The target is a DUF370 domain-containing protein from Clostridiaceae: MFLHLGENVAIPIKDIIGIFDIDSSMYGSDTAQFLRLAEEDGFVERITKEKPKSFVIAEVNKKSKIYLSQISSATLTKRSGIDYDL

The starting design is a 92-residue minibinder: DEDAEIEVYADEDGGLVIPIKIRNKYLFVRFGPLGKFPKAPIKSVEIELDGNEATVTVTYEDGEKKTRRYEVTSPLLKRLIRLLQSILAKLQ

Co-folded model of the target and the binder:
Amino acid sequence: MFLHLGENVAIPIKDIIGIFDIDSSMYGSDTAQFLRLAEEDGFVERITKEKPKSFVIAEVNKKSKIYLSQISSATLTKRSGIDYDL
Amino acid sequence: DEDAEIEVYADEDGGLVIPIKIRNKYLFVRFGPLGKFPKAPIKSVEIELDGNEATVTVTYEDGEKKTRRYEVTSPLLKRLIRLLQSILAKLQ
């Protein structure tokens, strides 16, 4: 089973480590710093030129990547088949 | 006020799943096989990282604790764990 992240990008659900909301004020600058450092180190793949709503962390073939998606974290979580009643 | 809910369980492949919901926004983390965590009311989740060993401790409302360990060697995953520690500290 694959999770579609937009723009014809899909990753195996079993390889997903986490799905995060980017715009949450709860996370503050810690999330922004995490993403900035990860992008500087080459871990980030931008799927769209639009402002991303979520990031997905995965480990595919022992390689860690972060995908920036325009699809909300709530939608991606629902599509992943992880049924959290949140 | 913010309503936060933390659950921990193992998926069918034994991965740890920590769904956190804040105002219809989701954060979840899935680590590799850790064995089963019962789905029960959770008081707190603590994650510690020492070198390449991450320790996840779930404390339930009845006072019971479940602890699982796994190896983390990826620098990205280590940074993720530090982010999760910060998030959990703010929620708990």

The binder's fourth strand pairs with the target strand carrying Ile17 and Ile19. Beside it, the binder's helix lies across a hydrophobic patch formed by target Phe20, Phe34, Ile57 and Ile66, with the target's acidic Asp30 and Asp41 nearby. All structures and binding effects here come from computation, not experiment.

Each mutant carries one or two substitutions in the parent, meaning the best binder so far.

## Ser74 to Asp, Leu83 to Tyr

Binder Ser74, in a loop, hydrogen-bonds to target Ser64, while Leu83 on the binder helix touches target Asp30 and Phe34. Do Ser74 to Asp and Leu83 to Tyr together improve binding?

Yes, an improvement is predicted, and both are carried forward. The tyrosine adds contacts with target Phe20 and Phe55 and a hydrogen bond to Thr31. The aspartate bonds to both the side chain and backbone of target Ser64, though it sits near the like-charged Glu59. Better filling of the aromatic patch may help, but neither substitution can be credited alone.

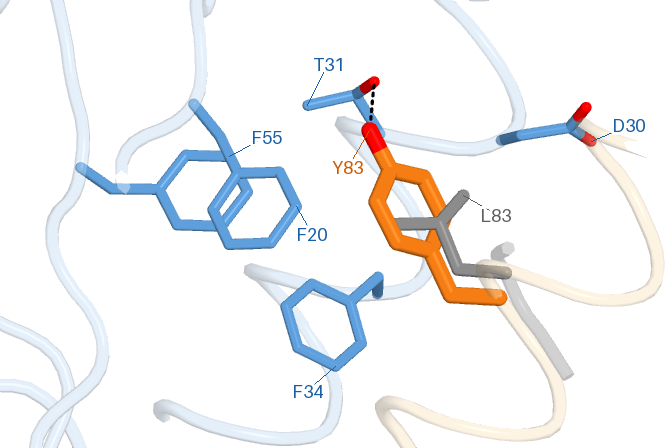
Leu83 to Tyr, with the old side chain gray, the new one orange, and target Phe20, Asp30, Thr31, Phe34 and Phe55 blue. Here and below, any dashes link polar atoms that lie close in one sampled model; the discussion ignores those that don't recur across predictions.

## Leu76 to Arg, Leu77 to Thr

Early in the binder helix, Leu76 nestles among target Phe34, Phe43, Ser64, Lys65 and Ile66, and binder Leu77 touches target Ser64. Would a mutant with Leu76 to Arg and Leu77 to Thr outcompete the parent?

No, it is predicted to lose badly. No reliable bound structure emerges, so its contacts are unknown. Burying a charge among hydrophobic residues is a plausible cost, though the threonine may contribute.

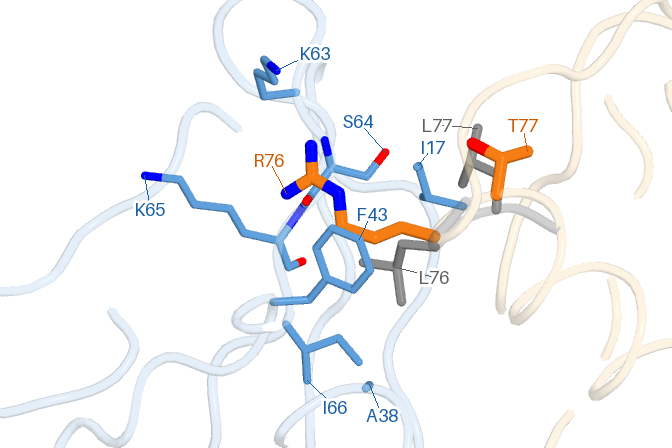
Leu76 to Arg and Leu77 to Thr, overlaid on the parent's pose near target Ile17, Phe43, Ser64 and Ile66.

## Leu76 to Ile, Tyr83 to Arg

Binder Leu76 and Tyr83 both touch target Phe34, and the tyrosine also bonds to target Thr31. Does combining Leu76 to Ile with Tyr83 to Arg weaken binding?

Yes, predicted binding falls sharply, and the mutant cannot be placed with confidence. Isoleucine branches closer to the backbone than leucine, and arginine swaps a ring for a charge. Either could spoil the fit.

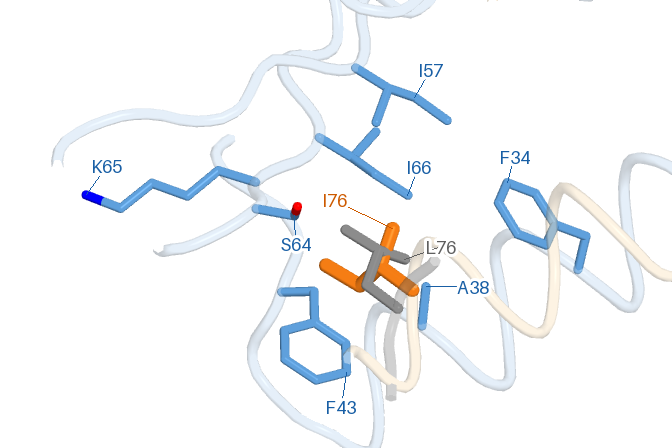
Leu76 to Ile, overlaid on the parent's pose near target Phe34, Phe43, Ile57 and Ile66.

## Leu27 to Met

Binder Leu27, on the fourth strand, rests against target Phe20. What does Leu27 to Met do to the interaction?

It tightens the modelled interaction greatly, and this mutant becomes the parent. Methionine keeps target Phe20 and also reaches Asp21 and Tyr27. Nearby, binder Lys25 and Arg30 gain hydrogen bonds to the target backbone. The longer, unbranched side chain probably follows this surface better and helps the strand settle.

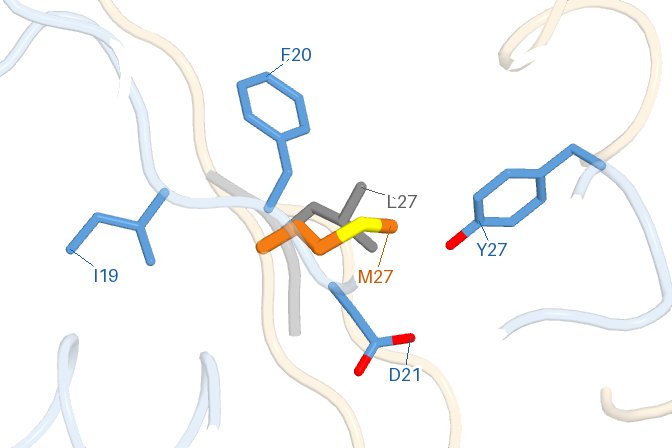
Leu27 to Met beside target Ile19, Phe20, Asp21 and Tyr27.

## Ile6 to Val

Binder Ile6, on the first strand, makes no consistent contact with the target. Is Ile6 to Val an improvement?

No, it is a large predicted regression. Valine makes no steady contact either, yet binder Leu84 loses target Phe20 and binder Leu91 loses target Tyr27. Direct contacts do not explain this, but the smaller side chain may alter the binder's internal packing.

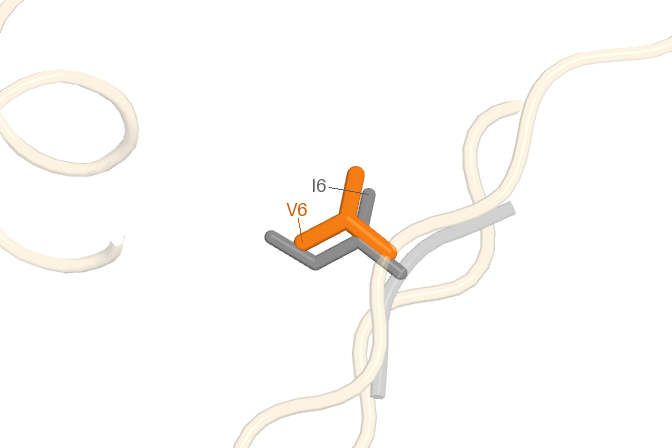
Ile6 to Val, with no target residue close enough to draw.

## Leu76 to Tyr

Binder Leu76 occupies a pocket lined by target Phe34, Phe43, Ile57 and Ile66. Would the Leu76 to Tyr mutant beat the parent to the target?

No, it is expected to lose by a wide margin, and how it would dock is uncertain. A pocket that accommodates leucine may lack room for a rigid ring tipped with a hydroxyl.

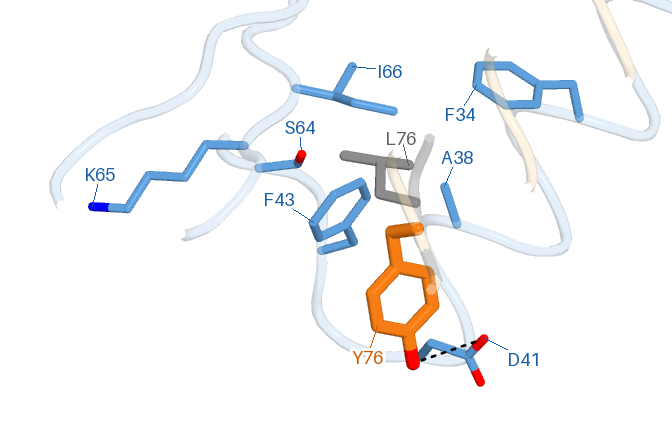
Leu76 to Tyr near target Phe34, Asp41, Phe43 and Ile66.

## Glu5 to Lys, Lys21 to Glu

Binder Glu5, on the first strand, only grazes the target's terminal Leu86, while binder Lys21, on the third, lies against it. Do Glu5 to Lys and Lys21 to Glu weaken binding?

No, predicted binding looks unaffected, and the parent stays. Both new residues touch target Leu86, while binder Lys39 loses its salt bridge to target Asp85. Contact with leucine probably relies on the side chains' carbon stems, which both amino acids offer.

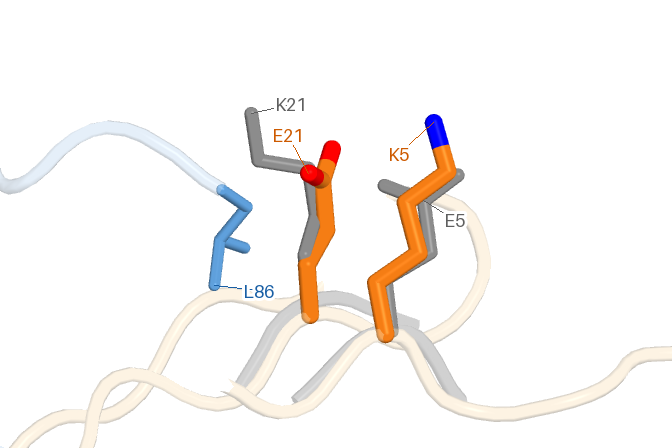
Glu5 to Lys and Lys21 to Glu beside target Leu86.

## Ile87 to Asn

Late in the binder helix, Ile87 leans on target Tyr27. How does Ile87 to Asn affect the interaction?

It loosens the computed interaction considerably. Asparagine only brushes target Tyr27 and Asp30, and binder Met27 loses target Asp21. Despite some new contacts elsewhere, a small polar amide seems a poor replacement for hydrocarbon against an aromatic ring.

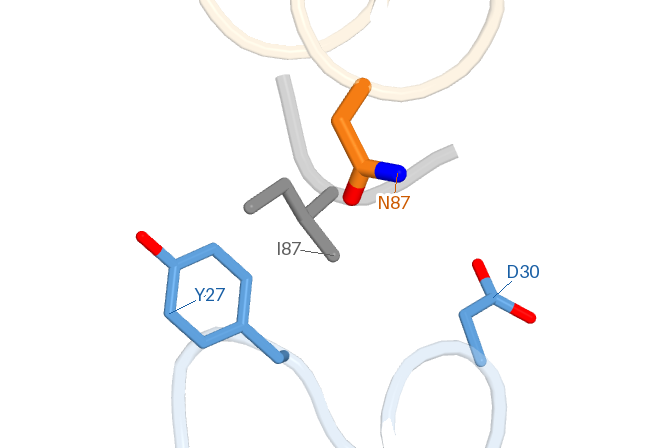
Ile87 to Asn beside target Tyr27 and Asp30.

## Asp74 to Tyr

Binder Asp74, just before the helix, hydrogen-bonds to target Ser64. Does Asp74 to Tyr improve binding?

No, predicted binding is much worse. The hydrogen bond disappears, the ring hardly reaches target Glu59, and binder Leu76 loses target Lys65. Serine and aspartate both made that bond, which suggests this position suits a short polar side chain.

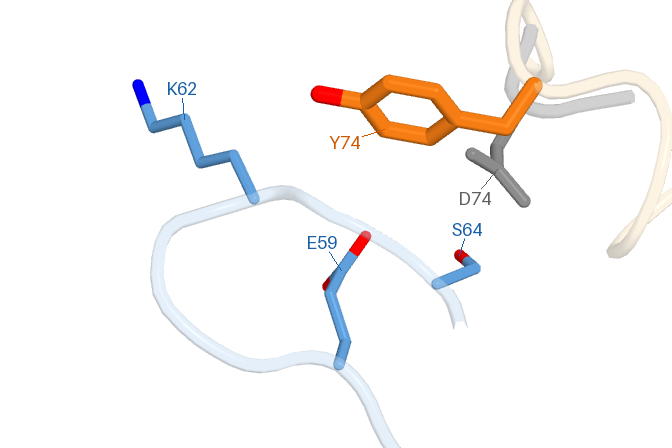
Asp74 to Tyr near target Glu59, Lys62 and Ser64.

## Leu91 to Phe

At the end of the binder helix, Leu91 touches target Met26 and Tyr27. Would the Leu91 to Phe mutant outcompete the parent?

No, it is predicted to fall far behind. Phenylalanine touches the same residues, but binder Lys25 loses its bond to the backbone of target Asp23, and binder Tyr26 loses target Thr77 and Leu86. The bulkier ring may shift how the binder sits.

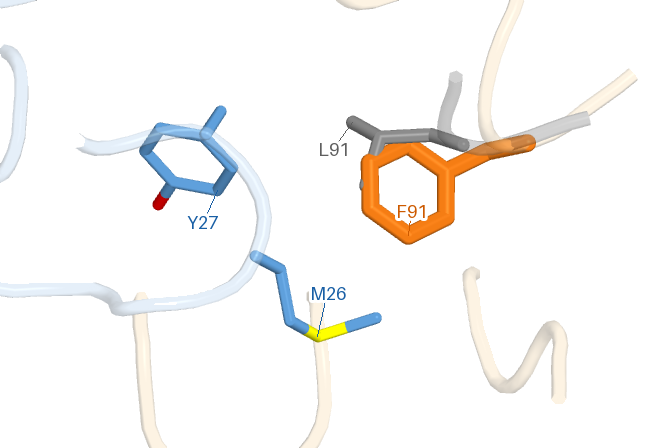
Leu91 to Phe beside target Met26 and Tyr27.

## Tyr83 to Trp

On the binder helix, Tyr83 sits among target Phe20, Phe34 and Phe55 and bonds to Thr31. Does Tyr83 to Trp weaken binding?

Yes, modelled binding drops steeply. Tryptophan keeps the same partners and even a hydrogen bond to target Thr31. However, binder Lys25, Met27 and Val29 all lose contacts, so the larger ring may fit at the expense of the neighboring strand.

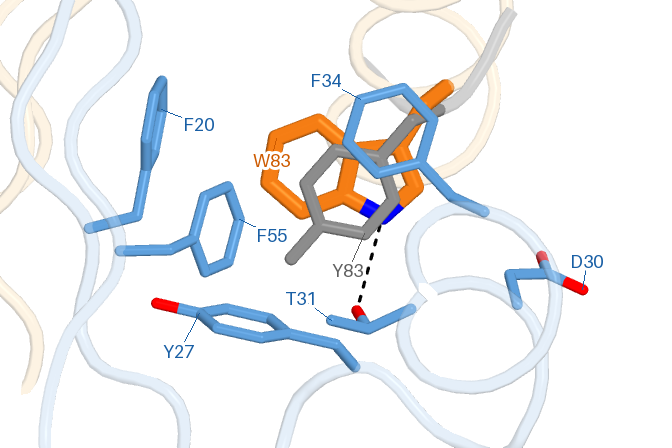
Tyr83 to Trp among target Phe20, Thr31, Phe34 and Phe55.

## Glu7 to Ser

Binder Glu7, on the first strand, touches target Leu86. What does Glu7 to Ser do to the interaction?

It is predicted to tighten it, and the substitution joins the parent. Serine still touches target Leu86, although binder Tyr26 no longer does. Binder Tyr9 gains a hydrogen bond to the backbone of target Asp85, and binder Arg30 now meets target Tyr84. A smaller, uncharged residue probably lets the target's acidic tail settle against the sheet.

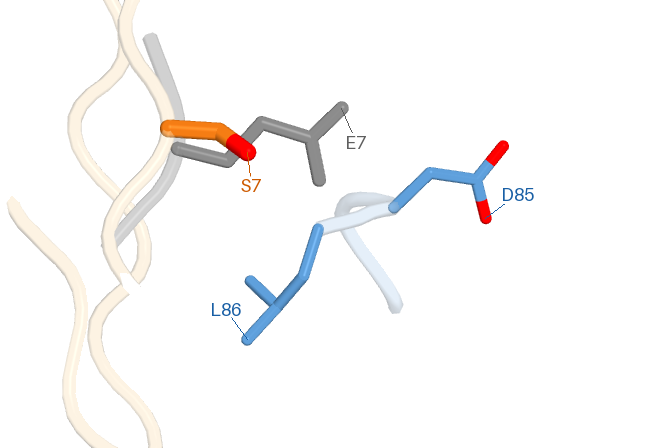
Glu7 to Ser beside target Asp85 and Leu86.

## Phe28 to Leu, Pro75 to Lys

On the binder's fourth strand, Phe28 pairs its backbone with target Ile19 and touches target Ile16, Gly18, Thr77, Ile82 and Tyr84. Binder Pro75 starts the helix against target Phe43. Do Phe28 to Leu and Pro75 to Lys improve binding?

No, the prediction is a large regression. Leucine keeps the backbone bond but packs only against target Ile82 and Tyr84, while lysine adds a salt bridge to target Asp41. Lost ring packing may outweigh that gain, though the effects cannot be separated.

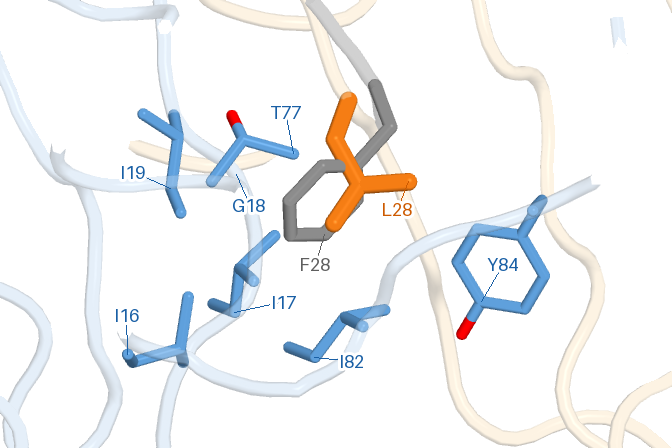
Phe28 to Leu among target Ile16, Gly18, Ile19, Thr77, Ile82 and Tyr84.

## Arg30 to Ile

Further along that binder strand, Arg30 pairs with target Ile17 and hydrogen-bonds to target Tyr84 and the backbone of Ile13 and Ile16. Would the Arg30 to Ile mutant win out over the parent?

No, it is expected to lose heavily. Isoleucine preserves the strand pairing and touches target Ile82, but the other hydrogen bonds vanish. This site apparently needs arginine's reach and its hydrogen-bond donors.

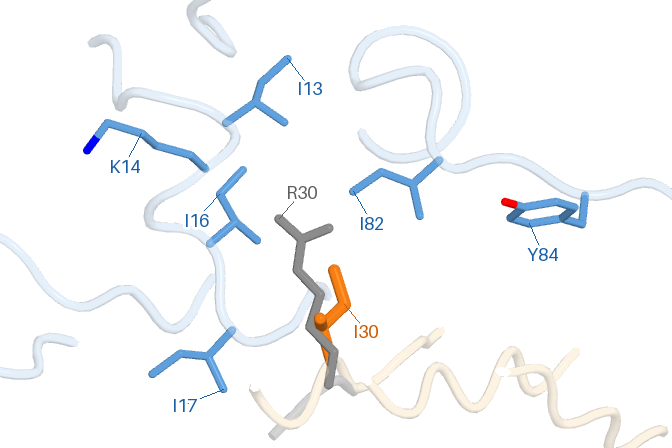
Arg30 to Ile near target Ile13, Ile16, Ile17, Ile82 and Tyr84.

## Pro75 to Phe

At the start of the binder helix, Pro75 touches target Phe43. Does Pro75 to Phe weaken binding?

No, computed binding is about the same, and the parent is retained. Phenylalanine also rests on target Phe43 and finds no further partner. There seems to be room for a ring here, but little to gain from one.

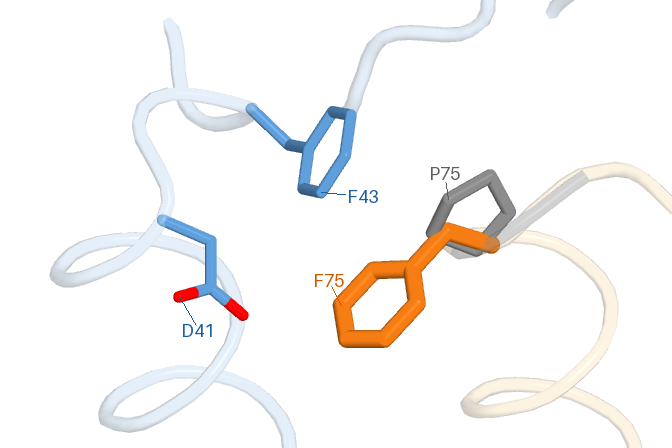
Pro75 to Phe beside target Asp41 and Phe43.

## Leu76 to Asp

Binder Leu76 points from the helix toward target Phe34, Phe43, Ile57 and Ile66. What happens to the interaction with Leu76 to Asp?

It loosens drastically in the prediction, leaving no trustworthy bound arrangement. Aspartate would probably give up its surrounding water for little return in this greasy pocket. Together with the tyrosine result, that suggests both shape and hydrophobicity matter here.

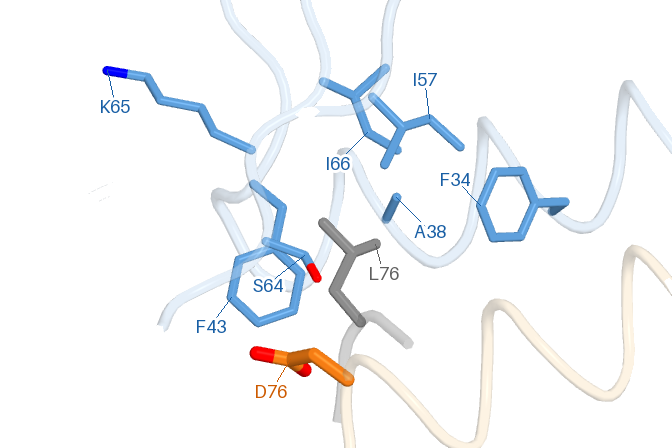
Leu76 to Asp near target Phe34, Phe43, Ile57 and Ile66.

## Phe28 to Lys

Binder Phe28 links the target strand around Ile19 with target Ile82 and Tyr84. Is Phe28 to Lys an improvement?

No, predicted binding is far weaker. Lysine touches target Tyr84 and bonds to the backbone of Asp83, but the pairing with target Ile19 is lost, and binder Glu5 and Ser7 let go of target Leu86. As the leucine mutant also hinted, a broad hydrophobic ring seems to fit this spot best.

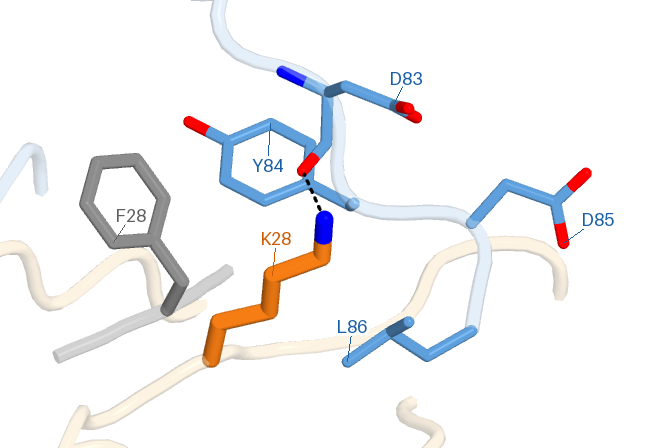
Phe28 to Lys, with the parent overlaid on the mutant's pose, near target Asp83, Tyr84, Asp85 and Leu86.

## Glu2 to Tyr

Binder Glu2, in the opening loop, just skims target Met26. Would the Glu2 to Tyr mutant outcompete the parent?

Probably not: they are predicted to be evenly matched, so the parent stays. Tyrosine makes fuller contact with target Met26, but this peripheral patch may be too exposed to add much.

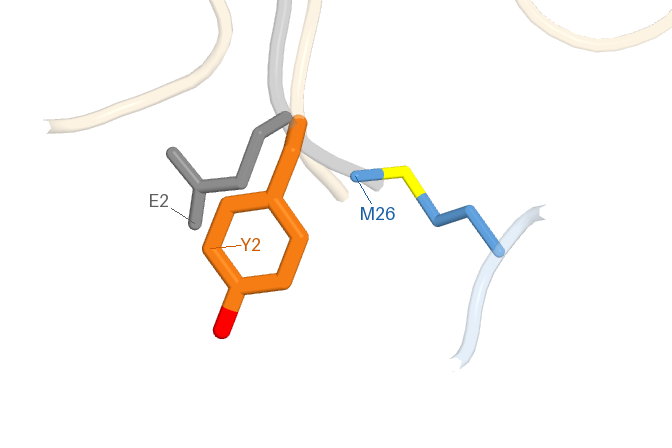
Glu2 to Tyr beside target Met26.

## What this target wants

The best design combines Glu7 to Ser, Leu27 to Met, Ser74 to Asp and Leu83 to Tyr: DEDAEISVYADEDGGLVIPIKIRNKYMFVRFGPLGKFPKAPIKSVEIELDGNEATVTVTYEDGEKKTRRYEVTDPLLKRLIRYLQSILAKLQ

It is predicted to bind far better than the starting design, with a confidently modelled interface.

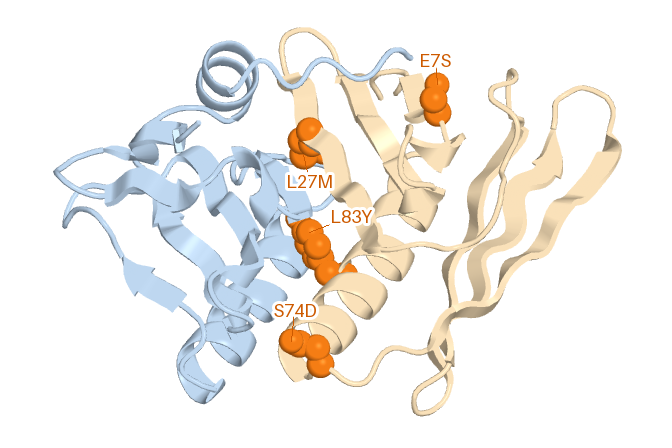
The whole final complex, with the target pale blue, the binder pale orange and the side chains that differ from the start as orange spheres.

The predictions favor a binder that extends the target's sheet and covers the adjacent hydrophobic patch with a helix. On the binder's pairing strand, they favor flexible methionine at 27, phenylalanine at 28, and arginine at 30 to reach the target backbone. On the helix, they favor leucine at 76, tyrosine at 83, and aliphatic residues at 87 and 91 against target Tyr27. A short hydrogen-bonding residue suits binder position 74, and a small neutral one suits position 7, beside the target's acidic tail.

They disfavor charged or polar replacements at binder positions 28, 76 and 87, and extra bulk such as tyrosine at 74 or 76, tryptophan at 83 and phenylalanine at 91. Rings at 2 and 75 are tolerated without predicted benefit. Binder Ile6 is also worth keeping, since even a small trim away from the interface can be costly to modelled binding.